The target is a bacterial transcriptional regulator of the ArsR family, a group of DNA-binding proteins best known for sensing metals.

Target sequence: METEENIERASRALKAMSHPLRLRILCTLGNKEVNVQDIVECVGTSQSNISQHLAILRDKGILASRKDANRVFYRVSDARTLRLIHMMQEVFCTAP

Starting design, an 83-residue minibinder: PKSLSELFIELFKKSDDKEISKAGQKATKEMAKLQKKGKVSDNQLLPLVALQAAGSANLSEKKIAKVLRILIKAQKKFEKANQ

A model of the two together, with the target as the first chain:
């Protein structure tokens, strides 16, 4: 990280990830593609709340969405974010 | 020669922003405990400390940028000392 531009980009990504609910969403996704209903069930809050946070992450370029029939799927699309998620899972979620 | 986590704490203590200093030191100590358990390596320390500090203290983007500048400076000092 050599420039202010890179620091500012990293700061925005870290801020987006540092929200407890968004972090739980990202950990649920990992390197998988998950439909919205399954994310809601796994994280345990309202669909409205989850959809709001998913939109924030997509608008920031952290998630990508895909429509398949009548379901919407999300995945982590940002390579830096994915590496950080894997690191967090390795460190904090080392259960089998 | 100081460890990477000791350099992080040293530089956070020098910050005139109490929120950043407190959040950075706390996050570094938490990650250093995991490092002693073999769960965190030196190359993972910077991003994990930054994320932990940002989340636990609910830091603004501007303050997260200050945290990153401190961590990057400490990492460069560590790398020079270990050349």
């Amino acid at each position: 990280m050599e420039t202010e531009e890179n620091i500012e980009r990293a700061s925005r990504a870290l801020k987006a990830m540092s929200h407890p609910l968004r972090l739980r969403i990202l950990c649920t996704l990992g390197n998988k593609e998950v439909n919205v209903q399954d994310i809601v069930e796994c994280v345990g809050t309202s669909q409205s709340n989850i959809s709001q946070h998913l939109a924030i992450l997509r608008d920031k370029g952290i998630l990508a969405s895909r429509k398949d029939a009548n379901r919407v799927f999300y995945r982590v699309s940002d390579a830096r974010t994915l590496r950080l998620i894997h690191m967090m899972q390795e460190v904090f979620c080392t259960a089998p | 020669p100081k460890s990477l986590s000791e350099l992080f704490i040293e530089l956070f203590k020098k910050s005139d922003d109490k929120e950043i200093s407190k959040a950075g030191q706390k996050a570094t100590k938490e990650m250093a405990k995991l490092q002693k358990k073999g769960k965190v390596s030196d190359n993972q320390l910077l991003p994990l400390v930054a994320l932990q500090a940002a989340g636990s203290a609910n830091l603004s983007e501007k303050k997260i940028a200050k945290v990153l500048r401190i961590l990057i400076k400490a990492q460069k000092k560590f790398e020079k000392a270990n050349q």

The site combines the target's N-terminal stretch, roughly E4 to L23, with a greasy patch near its C-terminus that includes M87, M88, V91 and F92. Helix 4 of the binder lies along the first, and helix 3 reaches across to the second. All structures and outcomes here are computed, and none comes from an experiment. Each candidate makes its changes to the best design so far and is compared with it.

Would swapping the starting design for L48D+E61K+I72V improve our hit?

Prediction: No, a major setback. The model cannot place this candidate reliably. Binder L48 had rested against the target's M87 and V91, E61 against R12 and K15, and I72 against I7. A negative charge in a greasy patch and a positive one beside basic residues both look unfavorable, but their effects can't be separated.

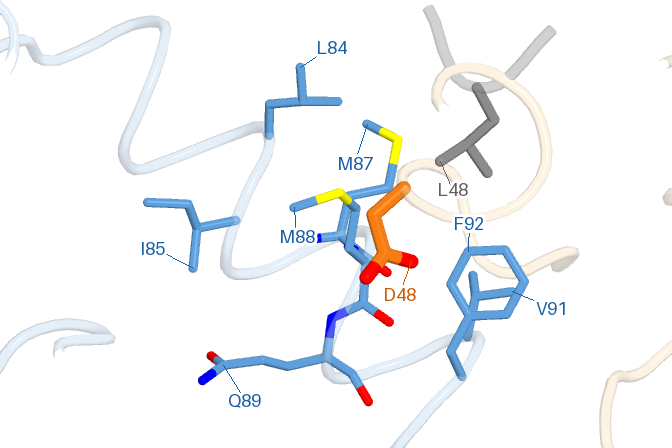
L48D, laid onto the earlier pose near the target's M87, M88, V91 and F92, with the old side chain gray, the new one orange and target residues blue. Here and below, any dashes link polar atoms that lie close in one sampled model; a bond that most other predictions lack is treated as absent in the text.

Claim: Q44L+A50V and the starting design are predicted to bind about equally. True or false?

Prediction: False; the candidate binds worse. On binder helix 3, L44 keeps the glutamine's contact with the target's M87 and adds E90 and V91, while V50 only grazes target L14, as alanine did. Binder L48, however, loses target M87, and A65 loses its backbone hydrogen bond to target S11. Gains at the edge may be disturbing the fit elsewhere.

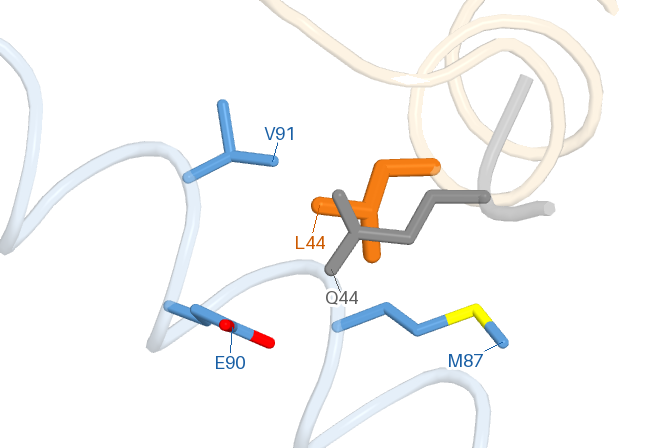
Q44L beside the target's M87, E90 and V91.

Does A54Q+I64L cost us any predicted binding?

Prediction: Yes, binding is lost. Q54 in binder helix 3 reaches the target's K15 and S18, where alanine just brushed S18. In helix 4, L64 keeps the isoleucine's partners, target S11, L14 and K15. Binder L51 slips off target M17, so the new shapes may shift the helices, though neither change is tested alone.

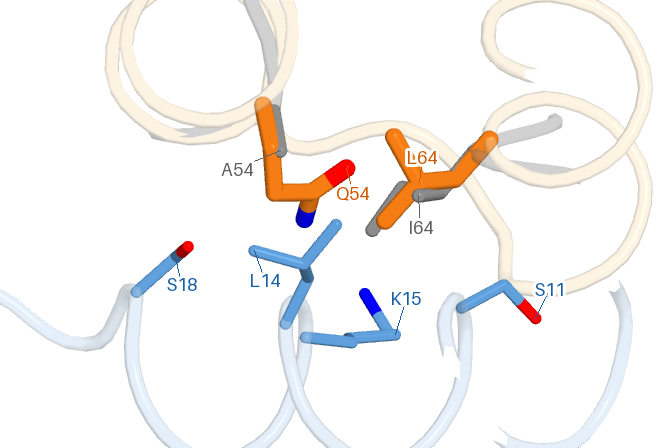
I64L and A54Q with the target's S11, L14, K15 and S18.

Before I put Q52R on the order sheet, does the model say it hurts binding?

Prediction: No, it helps. Q52 in binder helix 3 had no stable partner, whereas arginine lies against the target's F92, and binder L48 and L51 now meet that ring too. Arginine's long chain and flat, charged tip suit an aromatic neighbor, which plausibly explains the gain. Q52R is carried forward.

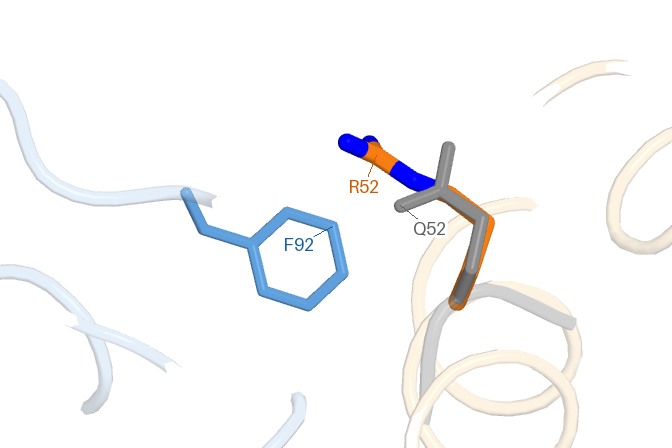
Q52R next to the target's F92.

Would trading the best design so far for L48R+L51K+R52H improve our hit?

Prediction: No, a severe setback. Binder L51 had spanned the target's L14, M17, S18, M88 and F92, but lysine retains only M88. R48 exchanges target M87 and F92 for V91, and H52 holds nothing consistently. All three positions let go of F92, and the likely lesson is that this hydrophobic surface is a poor place to bury charges.

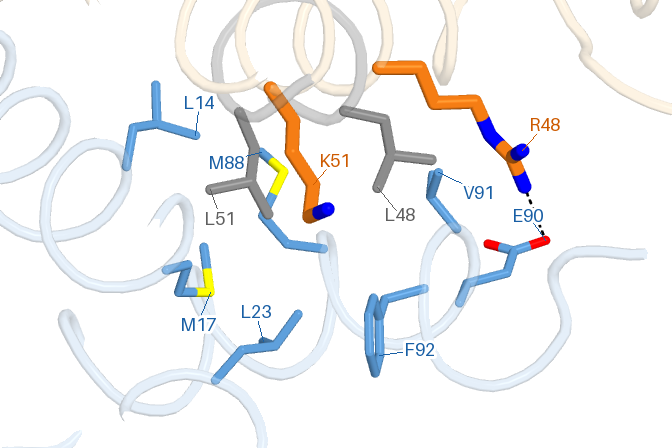
L51K and L48R among the target's L14, M17, M88, V91 and F92.

Claim: L34M+A50Y+R69K matches the best design so far in predicted binding. True or false?

Prediction: False; it binds far worse, with no dependable placement on the target. Binder L34 had touched the target's V91, A50 had skimmed L14, and R69 had formed a salt bridge with E4. Methionine and lysine are conservative replacements, so the bulky tyrosine is the natural suspect, although that remains an inference.

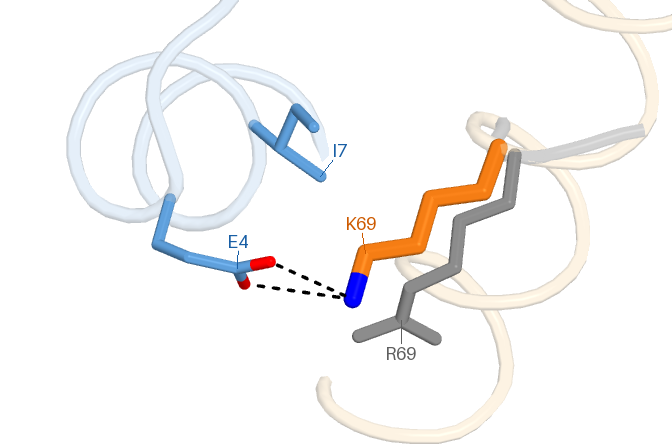
R69K with the target's E4 and I7.

Does K39I+L48F+L51V cost us anything in modelled binding?

Prediction: Yes, binding drops. F48 broadens the binder's coverage of the target's M87 and F92 to include M88 and V91, and I39, in a loop, comes lightly against V91. The shorter V51 keeps target L14 and M88 but gives up M17, S18 and F92. Position 51 seems to need reach as well as greasiness.

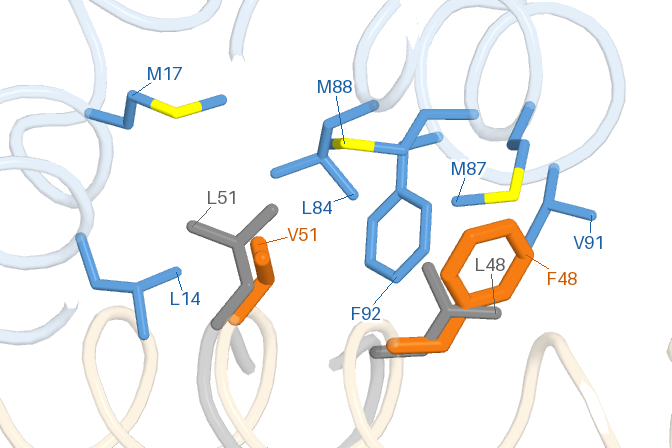
L51V and L48F facing the target's L14, M17, M87, M88, V91 and F92.

Before I order S15T+L45A+P47A, is it expected to hurt binding?

Prediction: Yes, binding suffers. Binder positions 15 and 45 have no lasting target contact before or after. P47 in helix 3 had sat against the target's M87, while alanine only brushes M87 and L84. That thinner contact may matter, or trimming L45 may loosen the binder's own fold.

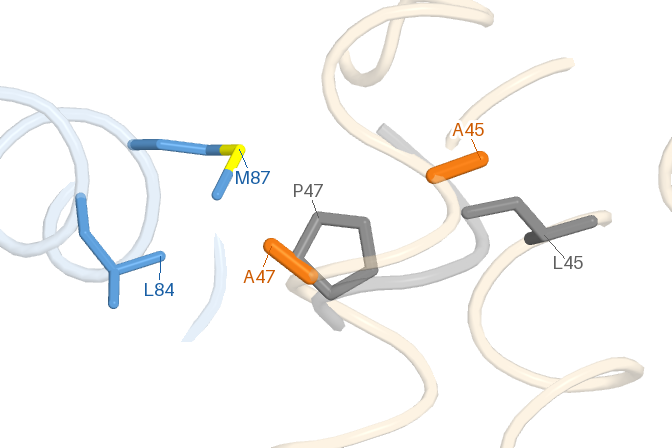
P47A and L45A, with the target's L84 and M87.

Would switching to N58Q improve our hit?

Prediction: No, it's a lateral change. N58, in the binder loop between helices 3 and 4, hydrogen-bonds to the target's K15, and the longer glutamine merely grazes that lysine. The bond therefore looks dispensable. The best design so far stays in place.

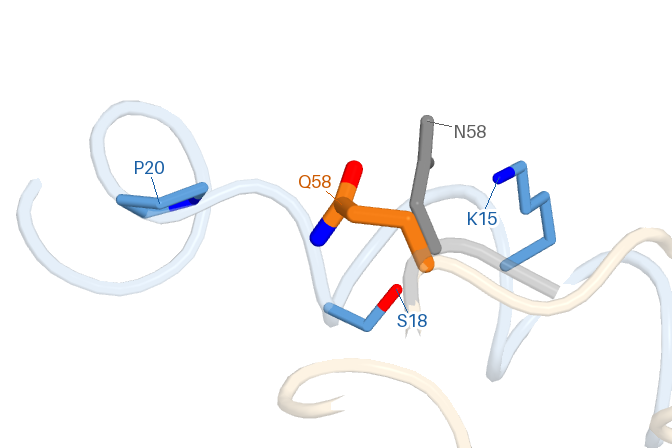
N58Q near the target's K15, S18 and P20.

Claim: R69H and the best design so far bind about equally in the model. True or false?

Prediction: False; the candidate binds worse. Histidine in binder helix 4 hydrogen-bonds to the target's E4 and touches I7, but the salt bridge is gone. Across the interface, binder L51 and R52 also lose target F92. A short, mostly neutral side chain is probably a weak stand-in for arginine opposite a glutamate.

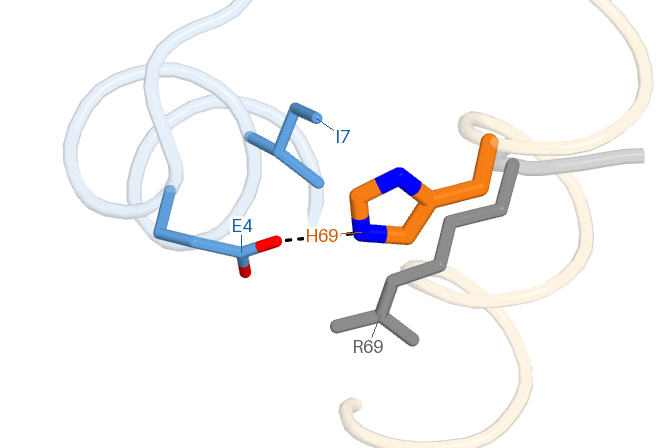
R69H beside the target's E4 and I7.

Does A50I cost us any predicted binding?

Prediction: Yes, some binding is lost. Isoleucine in binder helix 3 makes no more of the target's L14 than alanine did, and binder R52 comes away from target F92. Extra bulk may nudge the helix out of position, which would also fit the candidates that carried valine or tyrosine here.

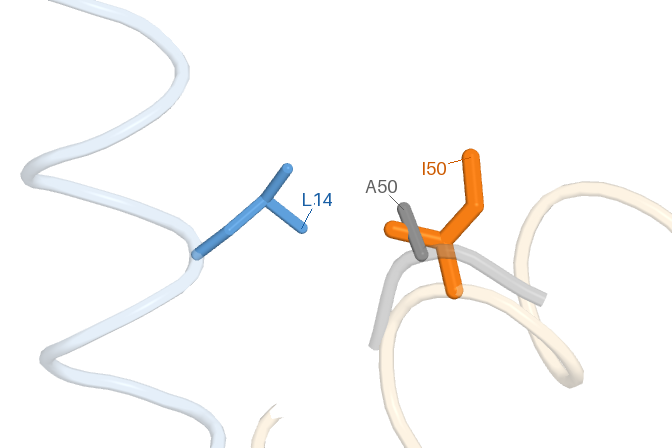
A50I and the target's L14.

Before K39Y+L59V goes on the order sheet, is it predicted to hurt binding?

Prediction: Yes, binding suffers. Both changes are in binder loops. Y39 finds the target's tail at A95 and P96, where lysine had no regular partner, and V59 preserves the backbone hydrogen bond to target K15. Binder A54 gains backbone bonds to target K15 and S18, but binder L48, R52 and L51 all lose target F92. The new contacts apparently don't repay that loss.

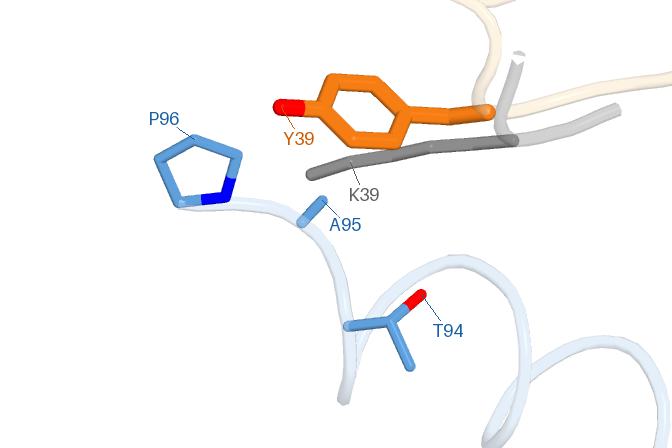
K39Y with the target's T94, A95 and P96.

Would replacing the best design so far with K39Y+S60Y+L68F improve our hit?

Prediction: No, a large setback, and no convincing complex emerges. Binder K39 had been free and S60 only just reached the target's K15, but L68 in helix 4 had nestled among target I7, A10, S11 and L14. Phenylalanine may be too big for that spot, though either tyrosine could contribute.

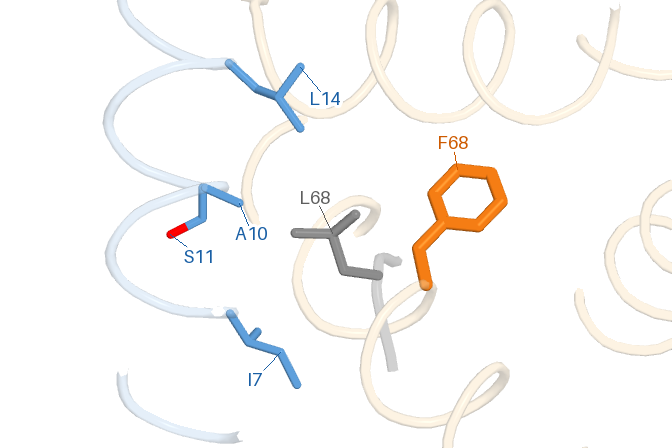
L68F, laid onto the earlier pose among the target's I7, A10, S11 and L14.

Claim: L51M+N58Q and the best design so far are expected to bind about equally. True or false?

Prediction: True, about equally. Binder M51 keeps the leucine's partners, target L14, M17, S18, M88 and F92, as suits a long, flexible hydrophobic side chain. Q58 trades the hydrogen bond for light contact with target K15 and P20. Neither change is kept from this candidate.

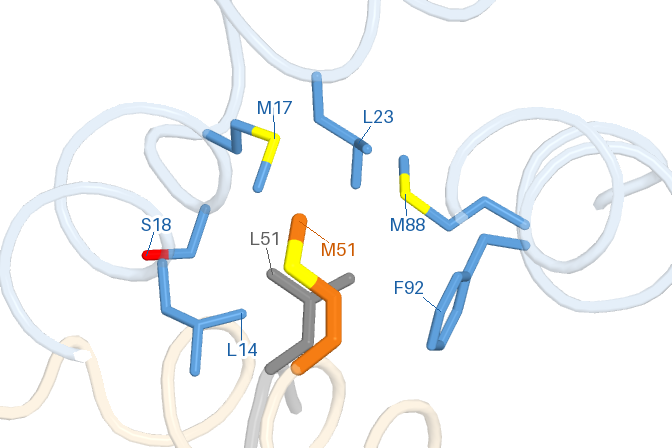
L51M amid the target's L14, M17, S18, M88 and F92.

Does L34N+N58Q cost us anything in predicted binding?

Prediction: No, it gains binding. N34 in binder helix 2 touches the target's V91 just as leucine did, Q58 skims target K15 and P20, and binder L51 newly reaches target L23. Since N58Q alone made no difference, the gain points to L34N or to the pairing, but the contacts don't show why. Both changes are carried forward.

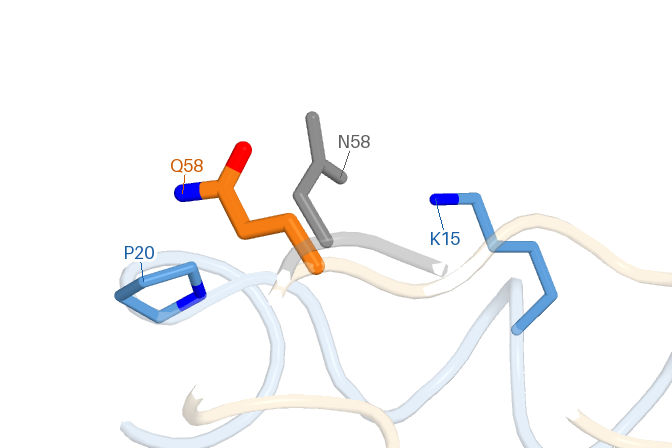
N58Q with the target's K15 and P20.

Before I order E30Q+L51M+G55N, does the model expect it to hurt binding?

Prediction: No, it helps. G55 in binder helix 3 had hardly met the target's S18. Asparagine hydrogen-bonds to that residue's backbone and fits against S18 and L23, and binder Q58 now bonds to the same backbone. M51 keeps target L14, M17, S18 and F92 but drops L23 and L84, while binder position 30 stays clear of the target. The new polar anchor is a plausible cause, though G55N isn't tested alone. All three changes are carried forward.

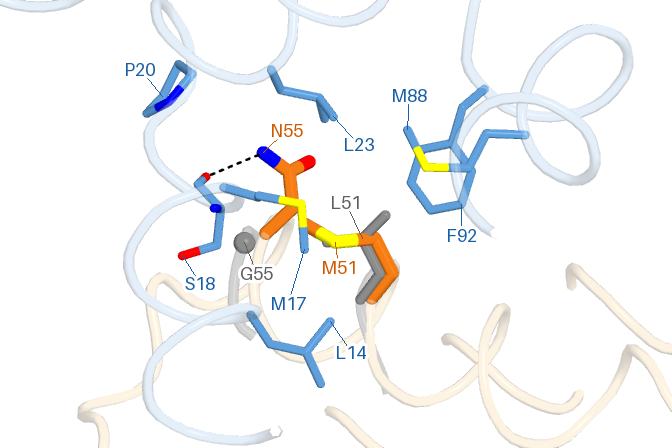
L51M and G55N with the target's L14, M17, S18, L23 and F92.

Would swapping the best design so far for I64A improve our hit?

Prediction: No, a drastic setback. The binder no longer settles into a credible position. I64 in helix 4 had filled the space beside the target's S11, L14 and K15, and alanine probably leaves a hollow there. As the only change, it shows how much the modelled complex depends on this side chain.

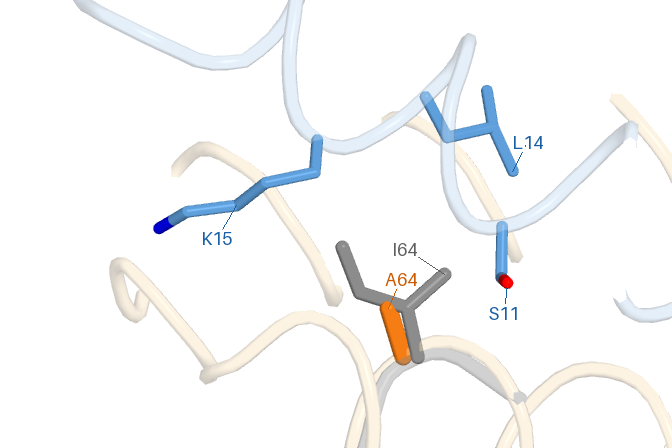
I64A, laid onto the earlier pose by the target's S11, L14 and K15.

Claim: V40F+A54Y+E61R and the best design so far are predicted to bind about equally. True or false?

Prediction: False; the candidate binds much worse and can't be docked with any certainty. Binder V40 and A54 had lightly touched the target's V91 and S18 respectively, and E61 had lain against S11, R12 and K15. The aromatic rings may crowd the interface and arginine may be repelled by the basic residues, but no single change can be blamed.

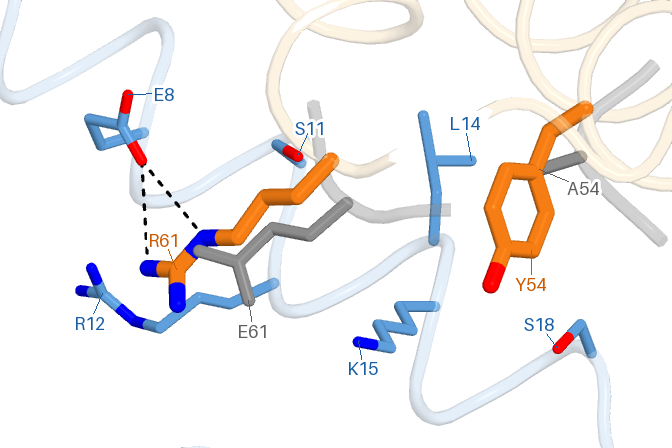
E61R and A54Y near the target's S11, R12, K15 and S18.

The best design overall is the starting sequence with E30Q+L34N+L51M+Q52R+G55N+N58Q. It is predicted to bind far better than the start, with a confidently modelled interface.

Final design: PKSLSELFIELFKKSDDKEISKAGQKATKQMAKNQKKGKVSDNQLLPLVAMRAANSAQLSEKKIAKVLRILIKAQKKFEKANQ

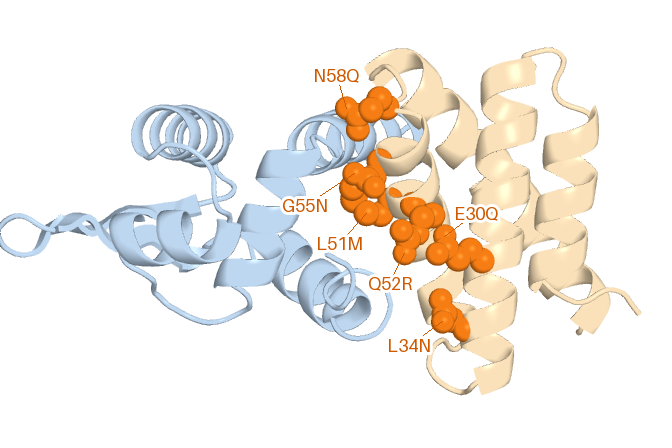
The final complex, with the target pale blue, the binder pale orange and side chains that differ from the start as orange spheres.

For this target, the predictions favor a hydrophobic center with polar anchors around it. On binder helix 3, that means leucine at 48 over the target's M87, M88, V91 and F92, and leucine or methionine at 51, long enough to bridge target L14 and M17 to F92. Arginine suits 52, where it covers F92 and, in the final model, hydrogen-bonds to the V91 backbone. Amides at binder 55 and 58 bond to the backbone of target S18. On helix 4, the predictions favor isoleucine at 64 and leucine at 68 around target L14, with arginine at 69 opposite target E4.

The clearest things to avoid, each tested alone, are alanine at binder 64, isoleucine at 50 and histidine at 69. Evidence from combined changes also argues against charges at 48 or 51, a positive residue at 61 facing the target's R12 and K15, and aromatic bulk at 50, 54 or 68. Be wary, too, of new contacts at the rim that come at the expense of target F92.